# Varying a minibinder against a DUF1883 domain-containing protein

The starting design is a 63-residue minibinder that lays its second strand along a strand of the target and rests its helix on the neighbouring surface. The target is a DUF1883 domain-containing protein from Pseudomonadota. Every structure and binding effect described here is computed, not measured.

Target sequence: MTSYLKEGEMSYIHSREYLKDGNVVSVQCSHQINVLVMDDNQYSNYRNGRQYRYYGGFYKQFPANIIPPHSGYWNVVLAMPPGYSANIKHTISVLNA

Starting design: MPNEEPKFRIAVSLEFADGTVHSQAFEPHDPFPSEEELDDAIRAAKKMLALYKKIYRERRAAQ

Predicted complex (target, then binder):
Amino acid sequence: MTSYLKEGEMSYIHSREYLKDGNVVSVQCSHQINVLVMDDNQYSNYRNGRQYRYYGGFYKQFPANIIPPHSGYWNVVLAMPPGYSANIKHTISVLNA
Amino acid sequence: MPNEEPKFRIAVSLEFADGTVHSQAFEPHDPFPSEEELDDAIRAAKKMLALYKKIYRERRAAQ
């Protein structure tokens, strides 16, 4: 499930995904974009403008594959750099490695 | 100011001569994760490196 959320004057795509051991978050996107993978606590920090931590980074090539350290629920955020806006096409998939 | 020094970052990548790049970083927005978070970041990097080994093997096998 994907939704647009605003944090300050920025919007982003968010999907909360359950990962089993050995799963990979795989992202396809039409634009270069930040892909941030965060547990619920760090996603709460991100949403509320507090200091946060993530796995992933800024991706120029796709698929972008990210493996967080533990199974469980993880929040996948796709965020354009500050000052950029575009109609993006994307998929967020959980794959078996 | 956000993102001032020092910034903590752990990253792994697999790059091929044709310009293909696979990468993952752990990047705290603040500079000092706990020991537990550091251990987790290393664990994530090790899992990603194992995937890179598989990607390399699959690419070699496709020649």

The binder's Ala25 and Glu27 pair backbone to backbone with the target's Gly56 and Tyr54. Along the binder's helix, Glu37 forms a salt bridge with target Arg53, Asp40 meets target His70, and Ala44, Met48 and Leu51 face a largely hydrophobic patch that includes the target's Tyr55, Ile67 and Pro69.

## p.Met48Ile

What does a branched side chain do at binder position 48? The mutation is predicted to be beneficial, and this mutant becomes the parent for the next. Methionine touches the target's Ile66 and Ile67, while isoleucine reaches only Ile67. A less flexible side chain may cost less to hold in place, but the contacts alone do not explain the gain.

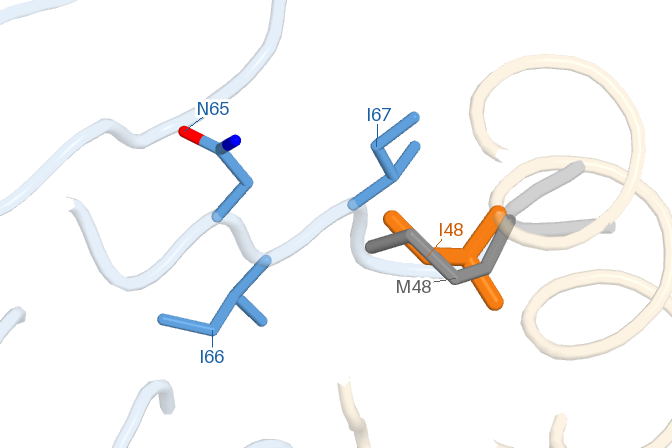
The p.Met48Ile site, with the old side chain gray, the new one orange, and target Asn65, Ile66 and Ile67 blue. In every panel, a dashed line is a polar contact in that particular model; the text goes by what most predictions agree on, which may be fewer bonds.

## p.Glu27Leu and p.His29Ser

How do leucine in the strand and serine in the following loop fare? They come out ahead in the prediction, and both are carried forward. Leu27 keeps the backbone pairing with target Tyr54 but loses glutamate's hydrogen bond to it. Ser29 rests against target Gln51 and Tyr52 without histidine's backbone hydrogen bonds. Leucine may suit the aromatic ring of Tyr54, although neither mutation is tested alone.

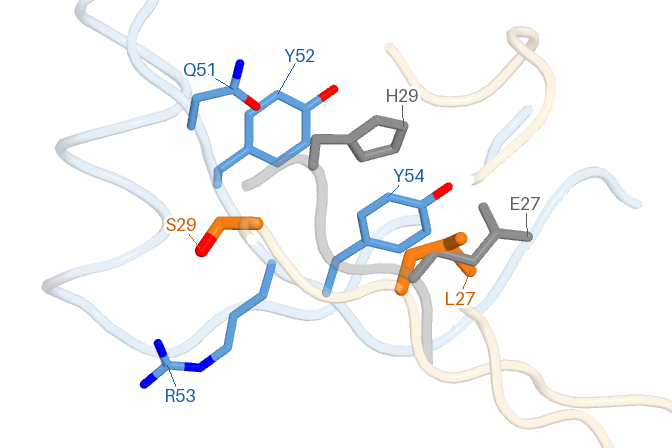
Mutations p.Glu27Leu and p.His29Ser beside target Gln51, Tyr52, Arg53 and Tyr54.

## p.Ser23Phe and p.Glu37Leu

What if polar residues in the strand and helix turn hydrophobic? This is predicted to be severely damaging. In the parent, Ser23 makes a backbone hydrogen bond to target Tyr59, and Glu37 pairs with target Arg53. The mutant cannot be placed reliably on the target, perhaps because of phenylalanine's bulk, the lost charge, or both.

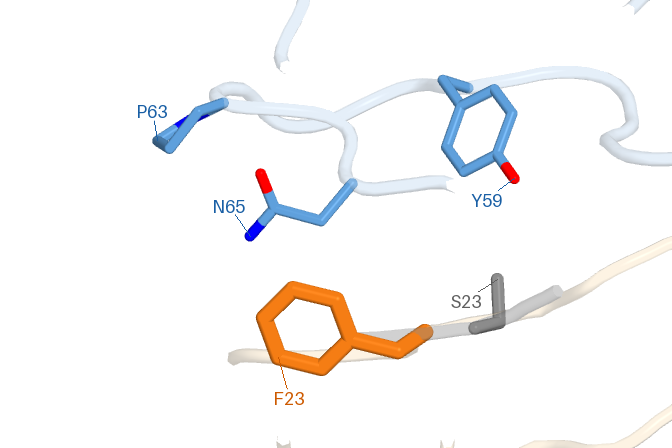
Mutation p.Ser23Phe laid onto the parent's pose, near target Tyr59, Pro63 and Asn65.

## p.Asn3Met and p.Ser23Ile

And isoleucine at position 23, with methionine near the binder's N-terminus? The mutant comes out far behind in the prediction. Ile23 retains the backbone bond to target Tyr59. Met3 touches target Leu36, giving up asparagine's hydrogen bond to Asn34 and its contact with Pro81 and Pro82. The binder's Pro2 also loses contacts, but either mutation could be responsible for the drop.

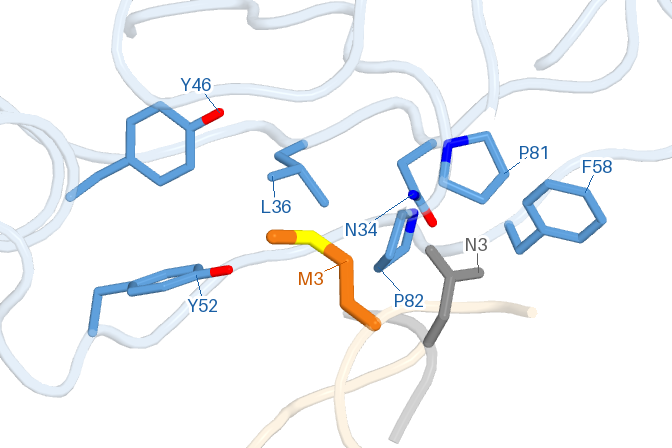
Mutation p.Asn3Met among target residues including Asn34, Leu36, Pro81 and Pro82.

## p.Gln24Met and p.Phe26Trp

What do methionine and tryptophan do in the middle of the strand? They are predicted to impair binding greatly. The parent's Gln24 lies against target Ile66 and hydrogen-bonds to the backbone of Ile67, while its Phe26 sits on target Arg53 and Tyr55. Methionine lacks glutamine's amide and tryptophan needs more room, though no dependable complex emerges to confirm either explanation.

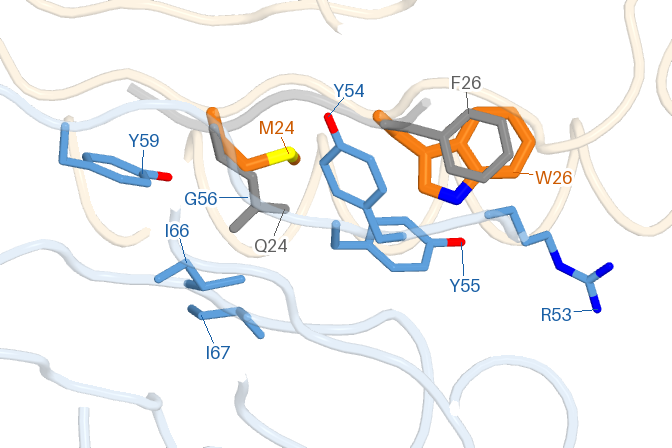
Mutations p.Gln24Met and p.Phe26Trp on the parent's pose, with target Arg53, Tyr55, Ile66 and Ile67.

## p.Glu37Arg and p.Asp40Tyr

Can arginine and tyrosine stand in for two acids on the helix? The exchange is predicted to be strongly deleterious, and the binder's placement becomes uncertain. Arg37 would put a positive charge beside target Arg53, and Tyr40 would bring a large ring where aspartate meets target Pro69 and His70. Repulsion and crowding are both plausible.

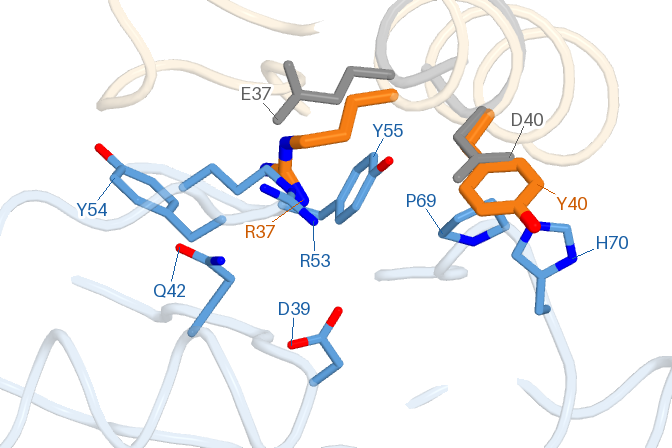
Mutations p.Glu37Arg and p.Asp40Tyr overlaid on the parent's pose, near target Arg53, Pro69 and His70.

## p.Glu37Val and p.Asp40Ser

What about small, uncharged residues at the same positions? These also fall far behind in the prediction, with no trustworthy arrangement of the complex. Valine cannot form the salt bridge to target Arg53, and serine may not reach target His70. Since little bulk is added, the missing acids seem a likelier cause than crowding.

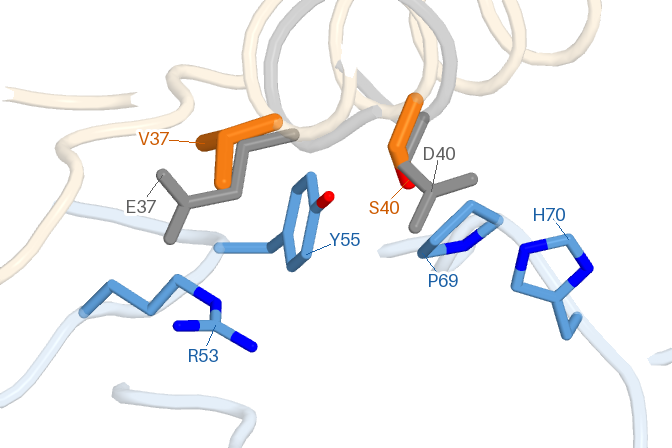
Mutations p.Glu37Val and p.Asp40Ser on the parent's pose, facing target Arg53, Tyr55, Pro69 and His70.

## p.Gln24Val and p.Leu27Met

How does the strand respond to valine and methionine? The pair is predicted to be highly damaging, leaving the binding mode unresolved. Val24 has no side-chain group to hydrogen-bond with the backbone of target Ile67. Met27 could in principle keep the backbone pairing with target Tyr54, so suspicion falls more on valine.

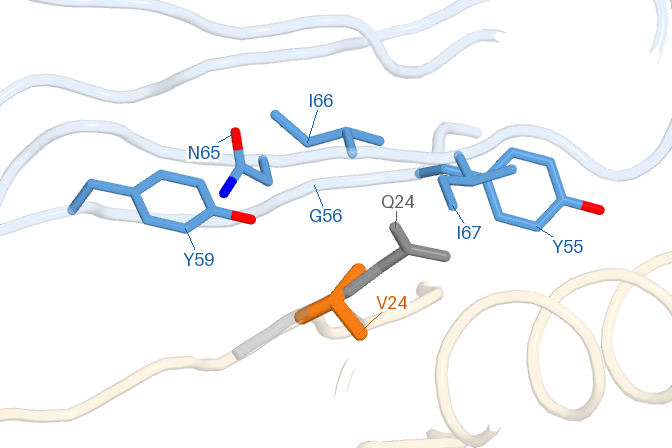
Mutation p.Gln24Val placed on the parent's pose, near target Tyr55, Ile66 and Ile67.

## p.Asp40Trp and p.Ala44Trp

What happens with tryptophans on successive turns of the helix? Predicted binding is sharply impaired, and the binder finds no convincing position. The parent's Asp40 lies against target Pro69 and His70, and its Ala44 against Tyr55 and Pro69. Where a methyl group already reaches the target, an indole ring probably has no room.

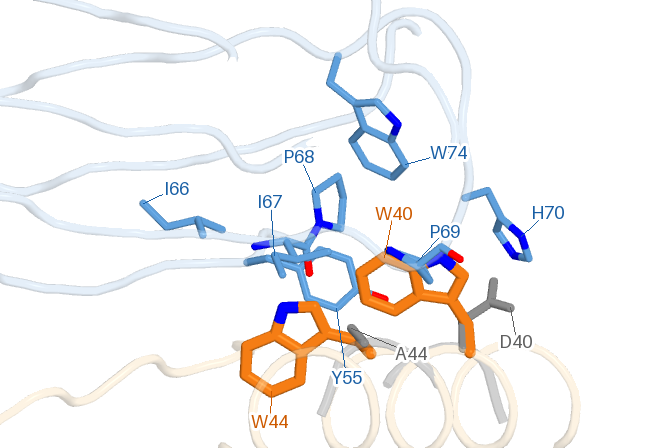
Mutations p.Asp40Trp and p.Ala44Trp on the parent's pose, beside target Tyr55, Pro69 and His70.

## p.Ala44Gly

How does glycine alone do at position 44? It is predicted to be very deleterious, with no reliable placement on the target. Glycine removes the methyl group that touches target Tyr55 and Pro69, and it also tends to destabilize helices. Either effect could explain why so small a change costs so much.

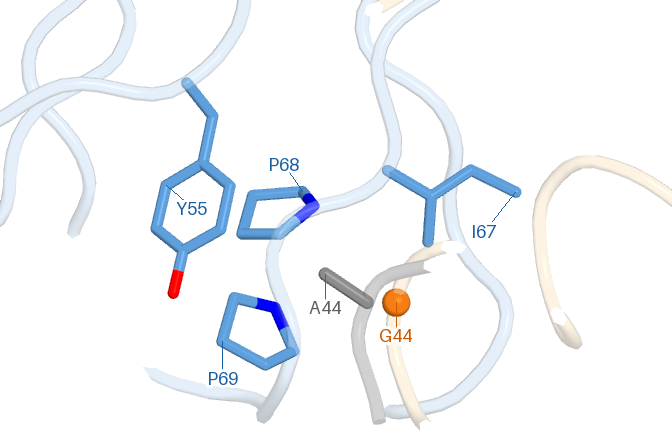
Mutation p.Ala44Gly opposite target Tyr55, Ile67, Pro68 and Pro69.

## p.Gln24Met

What does methionine at position 24 do by itself? The mutant comes out far behind in the prediction, again without a well-defined complex. Methionine is close to glutamine in size but cannot donate a side-chain hydrogen bond to the backbone of target Ile67. That bond therefore looks like an anchor of the interface.

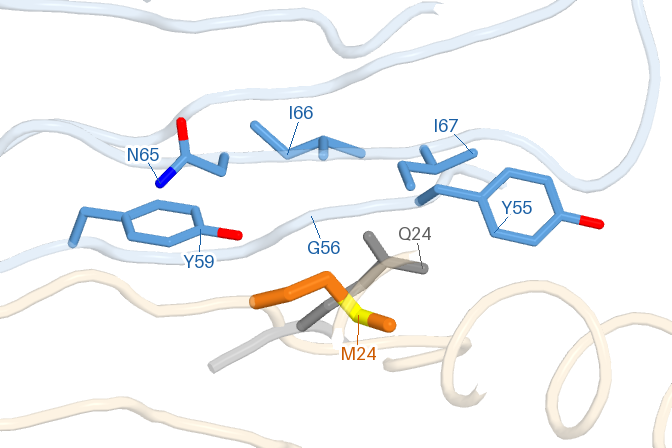
Mutation p.Gln24Met with target residues including Tyr55, Ile66 and Ile67.

## p.Pro28Ser and p.Glu37Asp

What follows from serine at the strand's end and a shorter acid on the helix? Together they are predicted to improve binding, and the mutant becomes the parent. Asp37 keeps the salt bridge with target Arg53, while Ser28, like proline, only grazes the target. Next door, the binder's Ser29 gains hydrogen bonds to target Gln51 and Tyr52. Removing proline may let the backbone settle, but the credit cannot be divided.

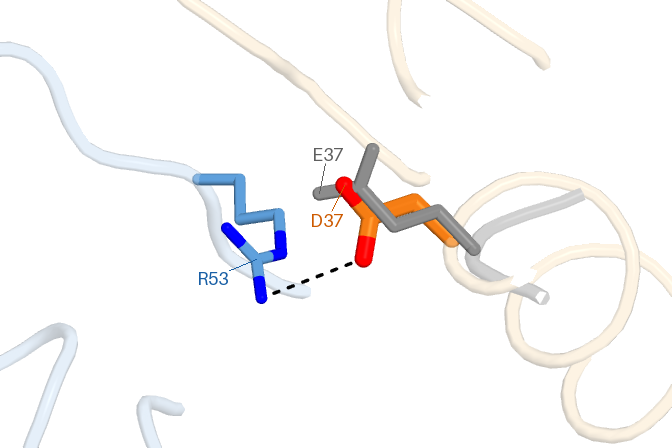
Mutation p.Glu37Asp next to target Arg53.

## p.Ser23Asp and p.Phe26Leu

Does it matter if the strand gains an acid and loses a ring? The combination is predicted to be neutral, so the parent stays. Asp23 preserves the backbone bond to target Tyr59, and Leu26 still lies against target Arg53 and Tyr55. Position 26 apparently need not be aromatic.

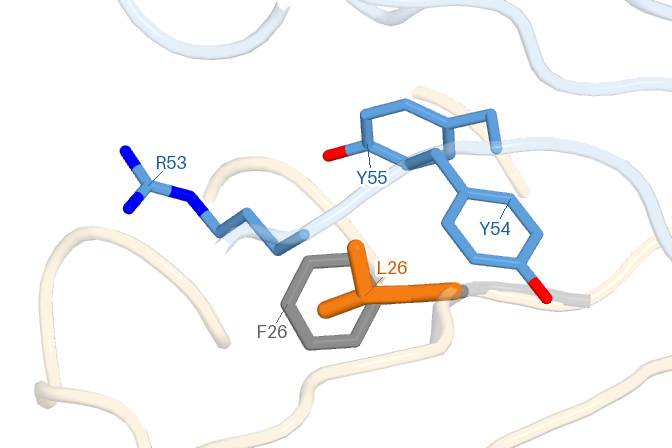
Mutation p.Phe26Leu against target Arg53, Tyr54 and Tyr55.

## p.Ala25Thr and p.Arg43Thr

How does threonine fare in both strand and helix? It is predicted to be tolerated, without a gain to carry forward. Thr25 pairs with target Gly56 through its backbone, as alanine does. Thr43 still touches target Pro69 but loses arginine's hydrogen bond to its backbone. The binder's Lys47 picks up such a bond, which may compensate.

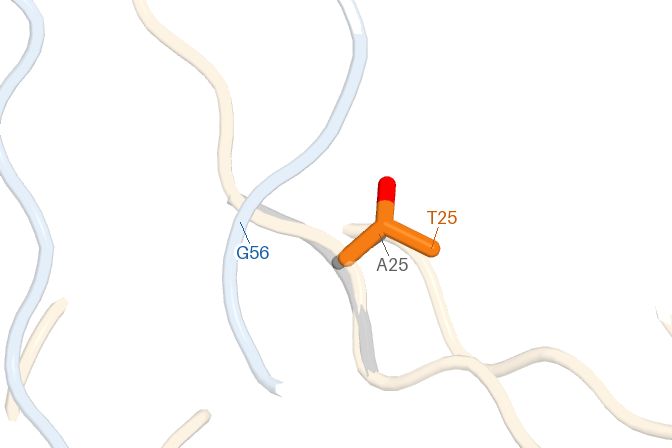
Mutation p.Ala25Thr across from target Gly56.

## p.Val21Ile and p.Asp40Glu

What if two side chains each grow by a carbon? Predicted binding is about the same, and the parent is retained. Ile21 keeps the backbone bond to target Gln61. Glu40 stays on target Pro69 but loses its packing and hydrogen bond with His70, suggesting that these are dispensable here.

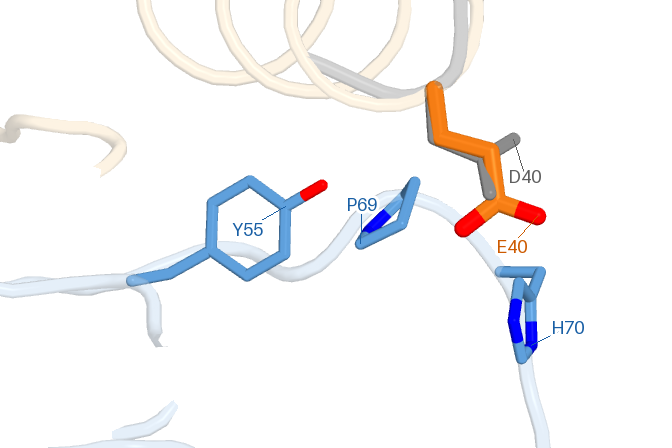
Mutation p.Asp40Glu near target Tyr55, Pro69 and His70.

## p.Pro2Ser

Does serine change anything in the N-terminal loop? The mutant comes out level in the prediction and is not kept. Proline touches target Tyr46, whereas serine touches Tyr52, as might be expected of a mobile end with several comparable resting places.

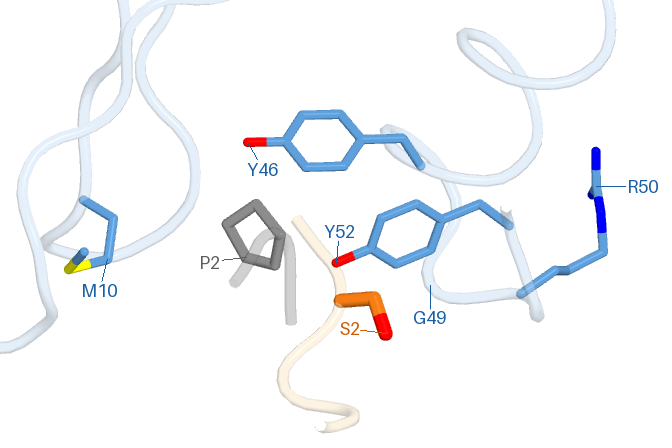
Mutation p.Pro2Ser with target residues including Tyr46 and Tyr52.

## p.Glu4Leu and p.Lys47Tyr

What comes of replacing charges in the N-terminal loop and helix? The effect is predicted to be neutral, leaving the parent in place. Unlike glutamate, Leu4 makes steady contact, meeting target Arg50, Gln51 and Tyr52. Tyr47 lies against target Gly22 and Ile67 but gives up lysine's salt bridge to Asp21. Gains and losses may cancel.

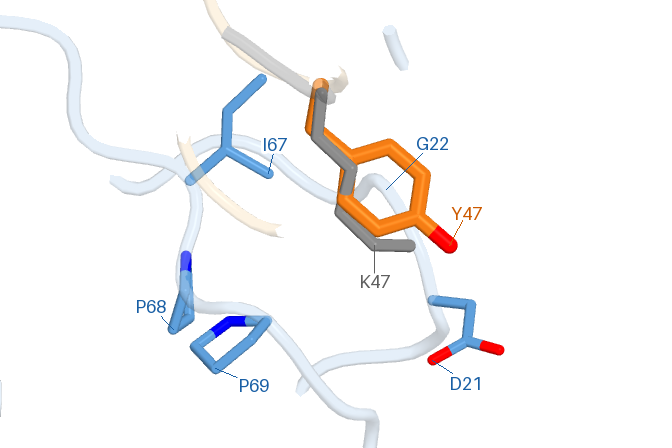
Mutation p.Lys47Tyr near target Asp21, Gly22, Ile67 and Pro69.

## p.Asn3Leu and p.Leu51Phe

How does more hydrophobic surface at positions 3 and 51 fare? It is predicted to be tolerated but no better, and neither mutation is kept. Leu3 trades target Pro82 for Asn34, Leu36 and Tyr52. Phe51 keeps target Val24 and Ile67 and adds Asn65 and Ala97. The contacts do not show why the wider footprint brings no advantage.

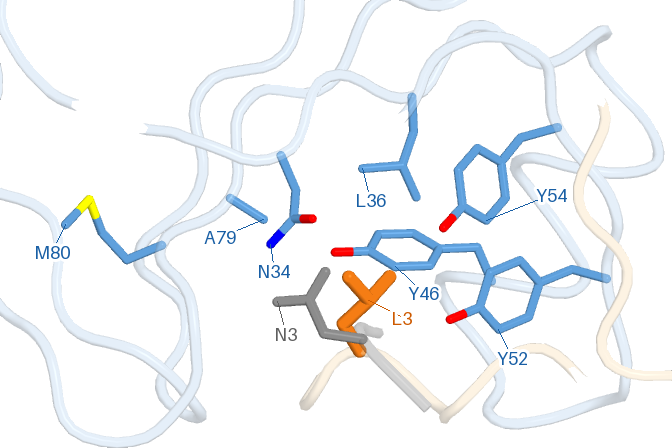
Mutation p.Asn3Leu among target residues including Asn34, Leu36 and Tyr52.

## The resulting design and the target's preferences

The best design carries p.Glu27Leu, p.Pro28Ser, p.His29Ser, p.Glu37Asp and p.Met48Ile. It comes out far ahead of the start in the prediction, with a confidently modelled interface.

Final design: MPNEEPKFRIAVSLEFADGTVHSQAFLSSDPFPSEEDLDDAIRAAKKILALYKKIYRERRAAQ

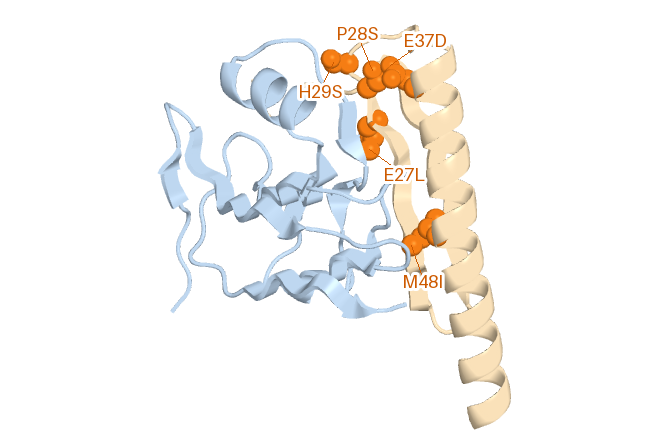
The whole final complex, with the target pale blue, the binder pale orange, and side chains that differ from the start as orange spheres.

The predictions favor a binder strand paired with the target's Tyr54 and Gly56, backed by a closely fitting helix. The clearest needs, each supported by a single mutation, are the binder's Gln24, bonding to the backbone of target Ile67, and its Ala44, fitting against target Tyr55 and Pro69. Isoleucine is favored over methionine at binder position 48. Paired mutations suggest an acid at 37 facing target Arg53, either acid at 40, leucine at 27, serines at 28 and 29, and phenylalanine or leucine at 26.

The predictions argue against hydrophobic replacements at binder positions 23 and 24, glycine or great bulk at 44, and removing the acids at 37 and 40, though much of that evidence also comes from pairs. Extra hydrophobic contact at the edges of the interface brings no predicted gain.